# Reshaping a minibinder against carbonic anhydrase

The binder covered a mostly helical surface near the N-terminus of carbonic anhydrase, where hydrophobic and aromatic side chains lay beside charged loops. Every structure and binding effect described here was computed, and none was measured.

Target sequence: MILKEILAANKLFVSEYKDLIKKVSSKPKKQVAIFTCMDTRLVEFLEPALGIRRGDAKIIKNAGNTIRDGCTDVIRSLAAAVYLMGVKEILVIGHLDCGMATVEEGVLITRMREAGVPEEELQNMNILAWIGSFNDTEENIRHAVETIRRSPLIPREVPVHGLLFCPDNGEIRVVVNGYAPNTEG

Starting binder, 71 residues: NSDEEAARDARRLRRLRRELRRLKRQLRAAMRREARGEGGEAVEEEIQRLRRRIDEVLYDLAEVMFRMEQR

The binder's first helix met target E16 and L20. Its second ran from target E5, A9 and L12, past F13 and Y17, to the loop residues K22 and R53. All substitutions were in the binder, and each mutant was built from and compared with the best design so far.

## 1. L20F + E45Q + L61I

Binder L20 lay against target E16, L61 grazed target L12, and E45 had no lasting contact. The mutant ranked lower and was dropped. It could not be placed reliably on the target. A bulky ring at 20 or a β-branched residue at 61 may have fitted poorly, but neither was tested alone.

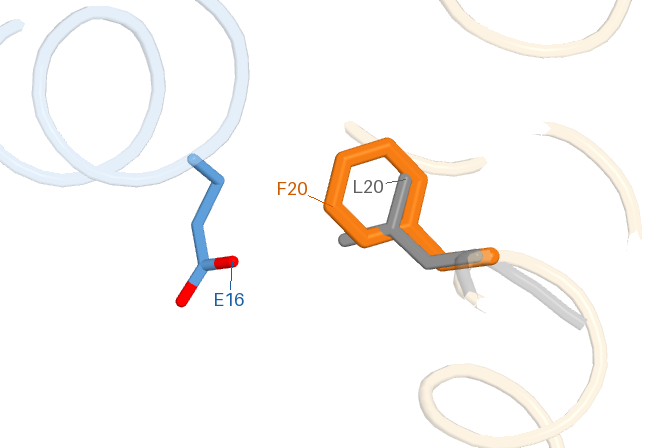
L20F beside target E16, with the old side chain gray, the new one orange and the target blue, as in all close-ups. Each close-up shows one of several predicted models, with close polar atoms joined by dashes; some don't hold up in repeat predictions, and the text doesn't count them.

## 2. E44V + R51A + Q70N

Binder R51 hydrogen-bonded to the backbone of target L20 and leaned on K22. E44 brushed target K29 and R53, while Q70 had no regular partner. The set was predicted to be tolerated, without gain, and was not kept. A51 only skimmed target Y17 and V44 made no stable contact. However, N70 hydrogen-bonded to target K4 and binder E34 formed a salt bridge with K22, perhaps offsetting the losses.

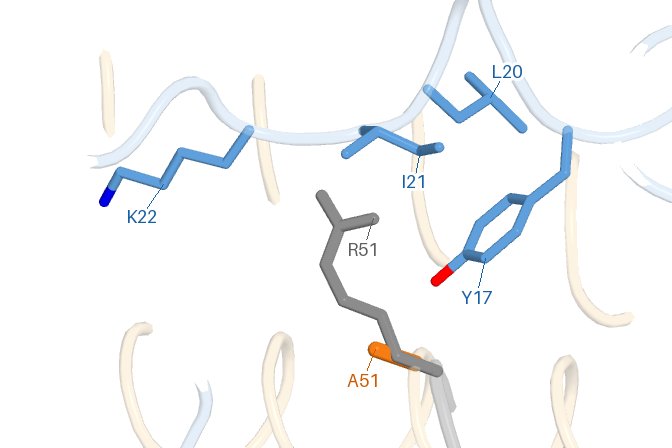
R51A with target Y17, L20, I21 and K22.

## 3. E45F + L61E

Binder E45 had no persistent partner, and L61 sat at the edge of target L12. The pair was computed to be strongly unfavorable and was discarded. No dependable binding pose emerged. A carboxylate beside the target's leucine was a plausible cause, although F45 could have contributed.

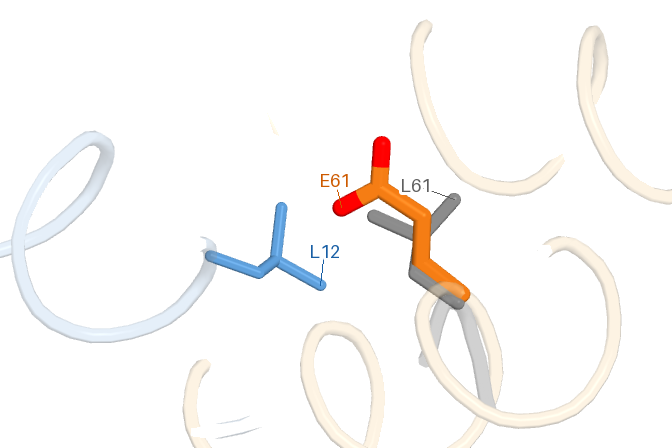
L61E, laid onto the earlier design's pose, near target L12.

## 4. M31N + E44V + E69D

Binder M31 lightly touched target L20, E44 skirted K29 and R53, and E69 made no consistent contact. This mutant ranked lower and was set aside, its placement uncertain. Since E44V had appeared in a tolerated mutant, suspicion fell on N31 and D69, both comparatively poor helix formers.

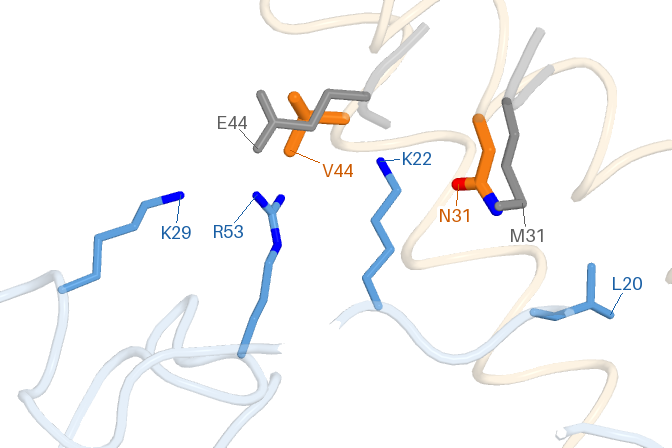
M31N and E44V with target L20, K22, K29 and R53.

## 5. Q48E

Binder Q48 rested against target R53. The substitution was computed to be about neutral and was not adopted. E48 rested on the same arginine without forming a salt bridge, suggesting that a nearby opposite charge was not enough.

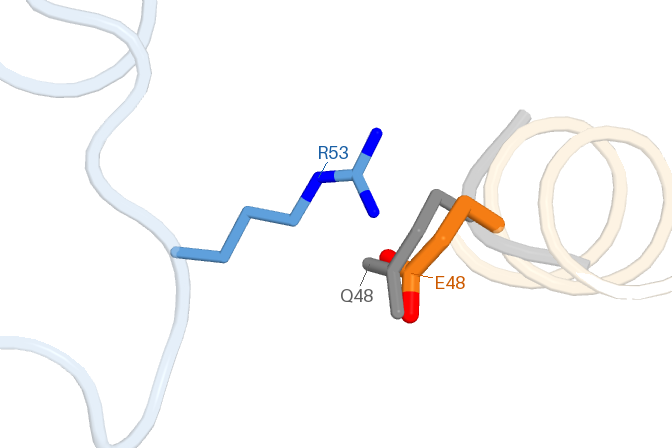
Q48E beside target R53.

## 6. M31L

Binder M31 made only glancing contact with target L20. Leucine was predicted to be advantageous, and this became the best design so far. L31 touched target L20 just as lightly, while binder Q48 gained a hydrogen bond to R53. Hydrophobic and helix-friendly, leucine may have steadied the binder's fold, which would also fit the earlier result with asparagine.

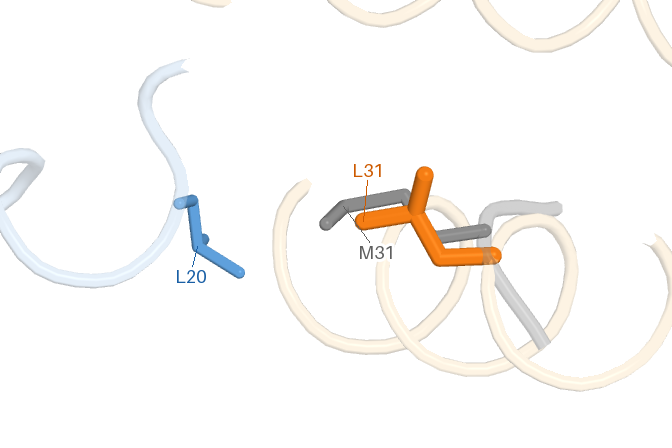
M31L near target L20.

## 7. V43N + D55R + Y59T

Binder D55 just reached target Y17, and neither V43 nor Y59 engaged the target steadily. The mutant ranked higher, so all three substitutions were carried forward. R55 packed against Y17, while N43 and T59 remained unengaged. Binder R52 no longer sat close to the like-charged target R53, and binder L58 lost contact with F13. Arginine's long side chain suits an aromatic neighbor and may have helped, but its effect was not isolated.

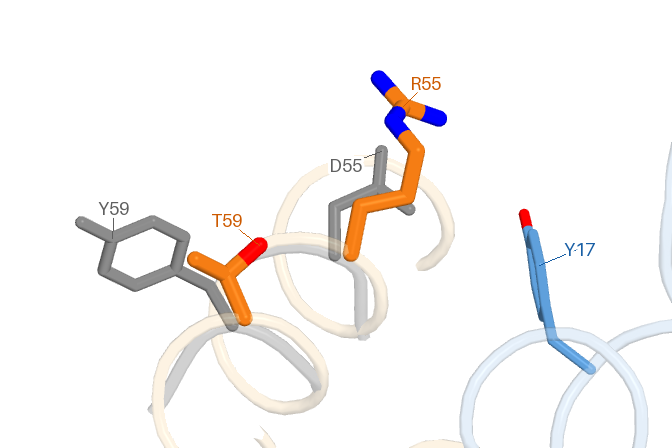
D55R and Y59T with target Y17.

## 8. R51Q + E63P

Binder R51 touched target K22 and bonded to the backbone of target L20, whereas E63 had no stable partner. Together the substitutions were computed to be favorable, and both were retained.

Q51 preserved both interactions without putting a positive charge beside the lysine, a possible source of the gain. Target K22 also acquired packing from binder L31 and a salt bridge from E34. On the other hand, binder R28 lost a salt bridge to target D19, and binder R52 again approached target R53. P63 stayed unengaged, and since proline usually disturbs helices, it could not be assumed to have helped.

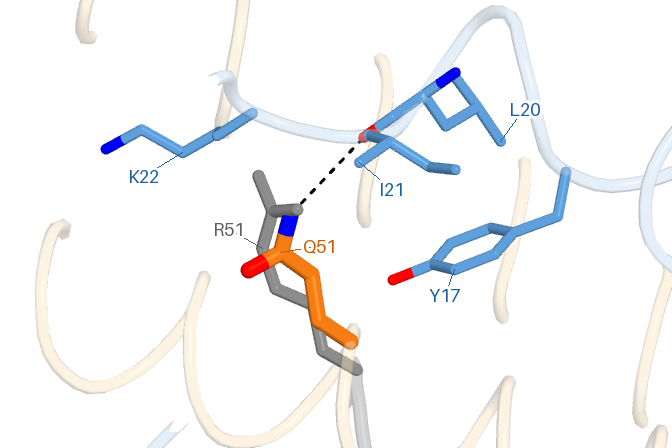
R51Q with target Y17, L20, I21 and K22.

## 9. M65E

Binder M65 lay on target L12. Glutamate was predicted to be damaging, so methionine stayed. E65 still reached L12, but probably paid a price for shielding its charge from water against a hydrophobic side chain.

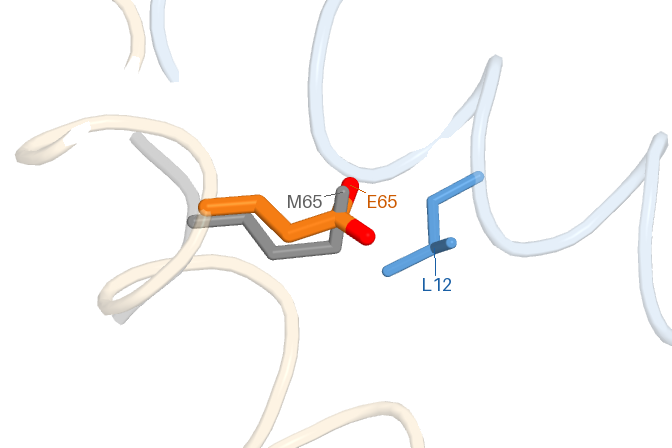
M65E against target L12.

## 10. L58D + L61I

Binder L58 by now nestled among target L12, F13, E16 and Y17, and L61 packed against L12. The mutant ranked far lower and was rejected. Its position on the target was unresolved. Aspartate would have put a charge into a largely hydrophobic patch, next to the acidic E16. That seemed the likeliest cause, though L61I had also been part of the lower-ranking first mutant.

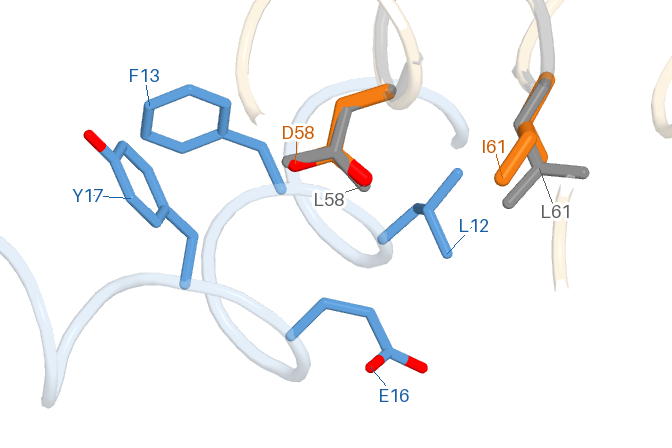
L58D and L61I, laid onto the earlier design's pose, with target L12, F13, E16 and Y17.

## 11. Q48D

Binder Q48 still leaned on target R53. Aspartate was computed to be favorable and joined the best design so far. D48 formed a salt bridge with target K22, which lost its contacts with binder L31 and E34. Binder Q51 gained packing and hydrogen bonds with target Y17. Because glutamate had brought no gain, charge alone was an unlikely explanation. The shorter side chain, or the intervening replacement of binder R51, may have allowed the new pairing.

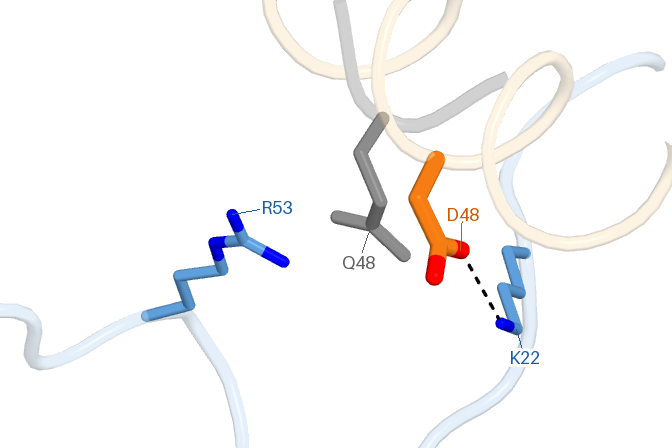
Q48D with target K22 and R53.

## 12. I47Q

Binder I47 had no sustained contact with the target. With glutamine there, the mutant ranked higher and was kept. Q47 had none either, so the contacts did not explain the gain.

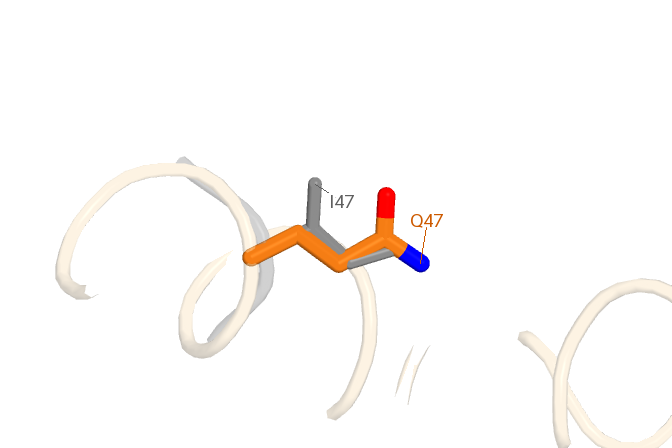
I47Q, with no target residue close enough to be drawn.

## 13. L27R + Q51R + R52N

Binder L27 packed against target L20, and R52 against the like-charged R53. Q51 touched target Y17 and K22 and hydrogen-bonded to Y17 and the backbone of L20 and K22. The combination was predicted to be severely damaging and went no further.

R27 still touched target L20, while N52 lost contact. R51 packed on target L20 and K22 and kept a backbone hydrogen bond with Y17, but gave up the other bonds and brought its charge near K22. Binder I54 gained contact with target L20 as K24 and R28 lost theirs, and binder R55 lost a hydrogen bond to Y17. Repulsion and weakened hydrogen bonding probably mattered, though no single substitution could be blamed.

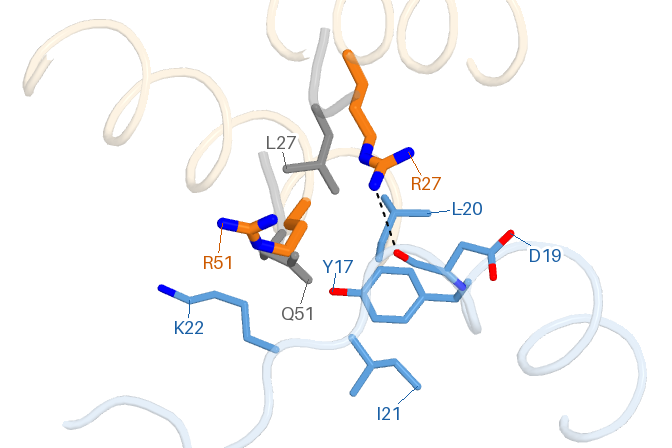
Q51R and L27R with target Y17, D19, L20, I21 and K22.

## 14. R52Y

Binder R52 lay against target R53, pairing two positive charges. The tyrosine mutant ranked about level and was not taken forward. Y52 had no lasting contact, and binder D48 gained a salt bridge to R53. Lost packing may have balanced the better charge arrangement.

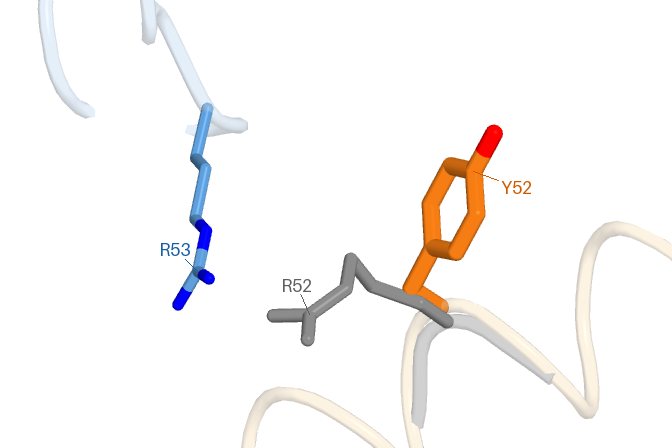
R52Y near target R53.

## 15. D48G + Q51I + A62I

Binder D48 paired with target K22, Q51 bonded to Y17 and the adjoining loop, and A62 sat against target A9. This mutant was computed to be highly unfavorable and was abandoned. No reliable complex was obtained. Glycine and isoleucine could not supply the polar side-chain bonds at 48 and 51, and I62 may have crowded A9, but these effects were not separated.

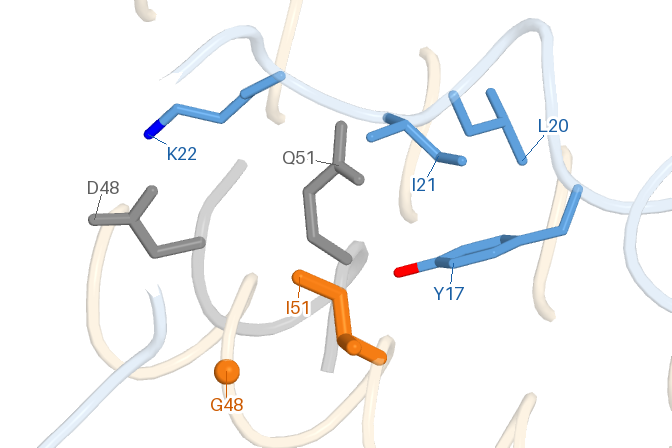
Q51I and D48G with target Y17, L20, I21 and K22.

## The resulting design

Mutant 12 was the overall best, carrying M31L + V43N + I47Q + Q48D + R51Q + D55R + Y59T + E63P. It ranked far higher than the start, and its interface was predicted with confidence.

Final binder: NSDEEAARDARRLRRLRRELRRLKRQLRAALRREARGEGGEANEEEQDRLQRRIREVLTDLAPVMFRMEQR

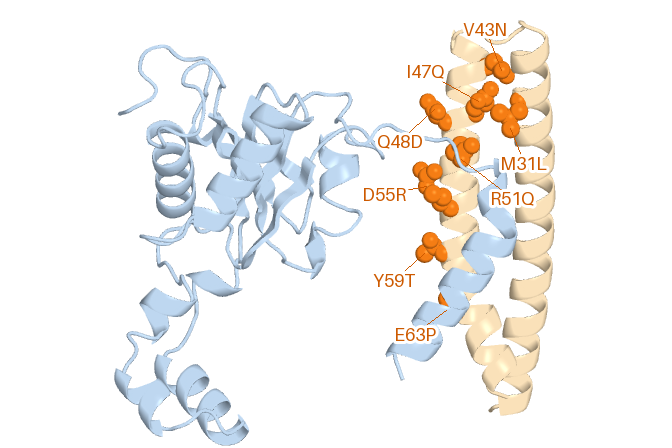
The final complex, with the target pale blue, the binder pale orange and the side chains that differ from the start as orange spheres.

## What this target wants from a binder

The predictions favored hydrophobic side chains along the target's helical face: binder L58 among L12, F13, E16 and Y17, and L61 and M65 on L12. Small A62 faced target A9, while binder I54 covered Y17 and F66 covered K4, E5 and A8. On the first helix, binder L27 and R28 packed against target L20, and L20 and K24 met target E16, the lysine through a salt bridge. Leucine was preferred at the peripheral position 31.

Toward the loops, the models favored polar partners: aspartate at 48 for target K22, and neutral glutamine at 51 for Y17 and the loop backbone. Arginine at 55 also engaged Y17, although the evidence for both 51 and 55 came from combined substitutions.

The predictions argued against acidic residues on the hydrophobic face, directly at 65 and more tentatively at 58 and 61. They also suggested avoiding a positive charge at 51, beside target K22, and replacing the polar pair at 48 and 51 with side chains unable to hydrogen-bond.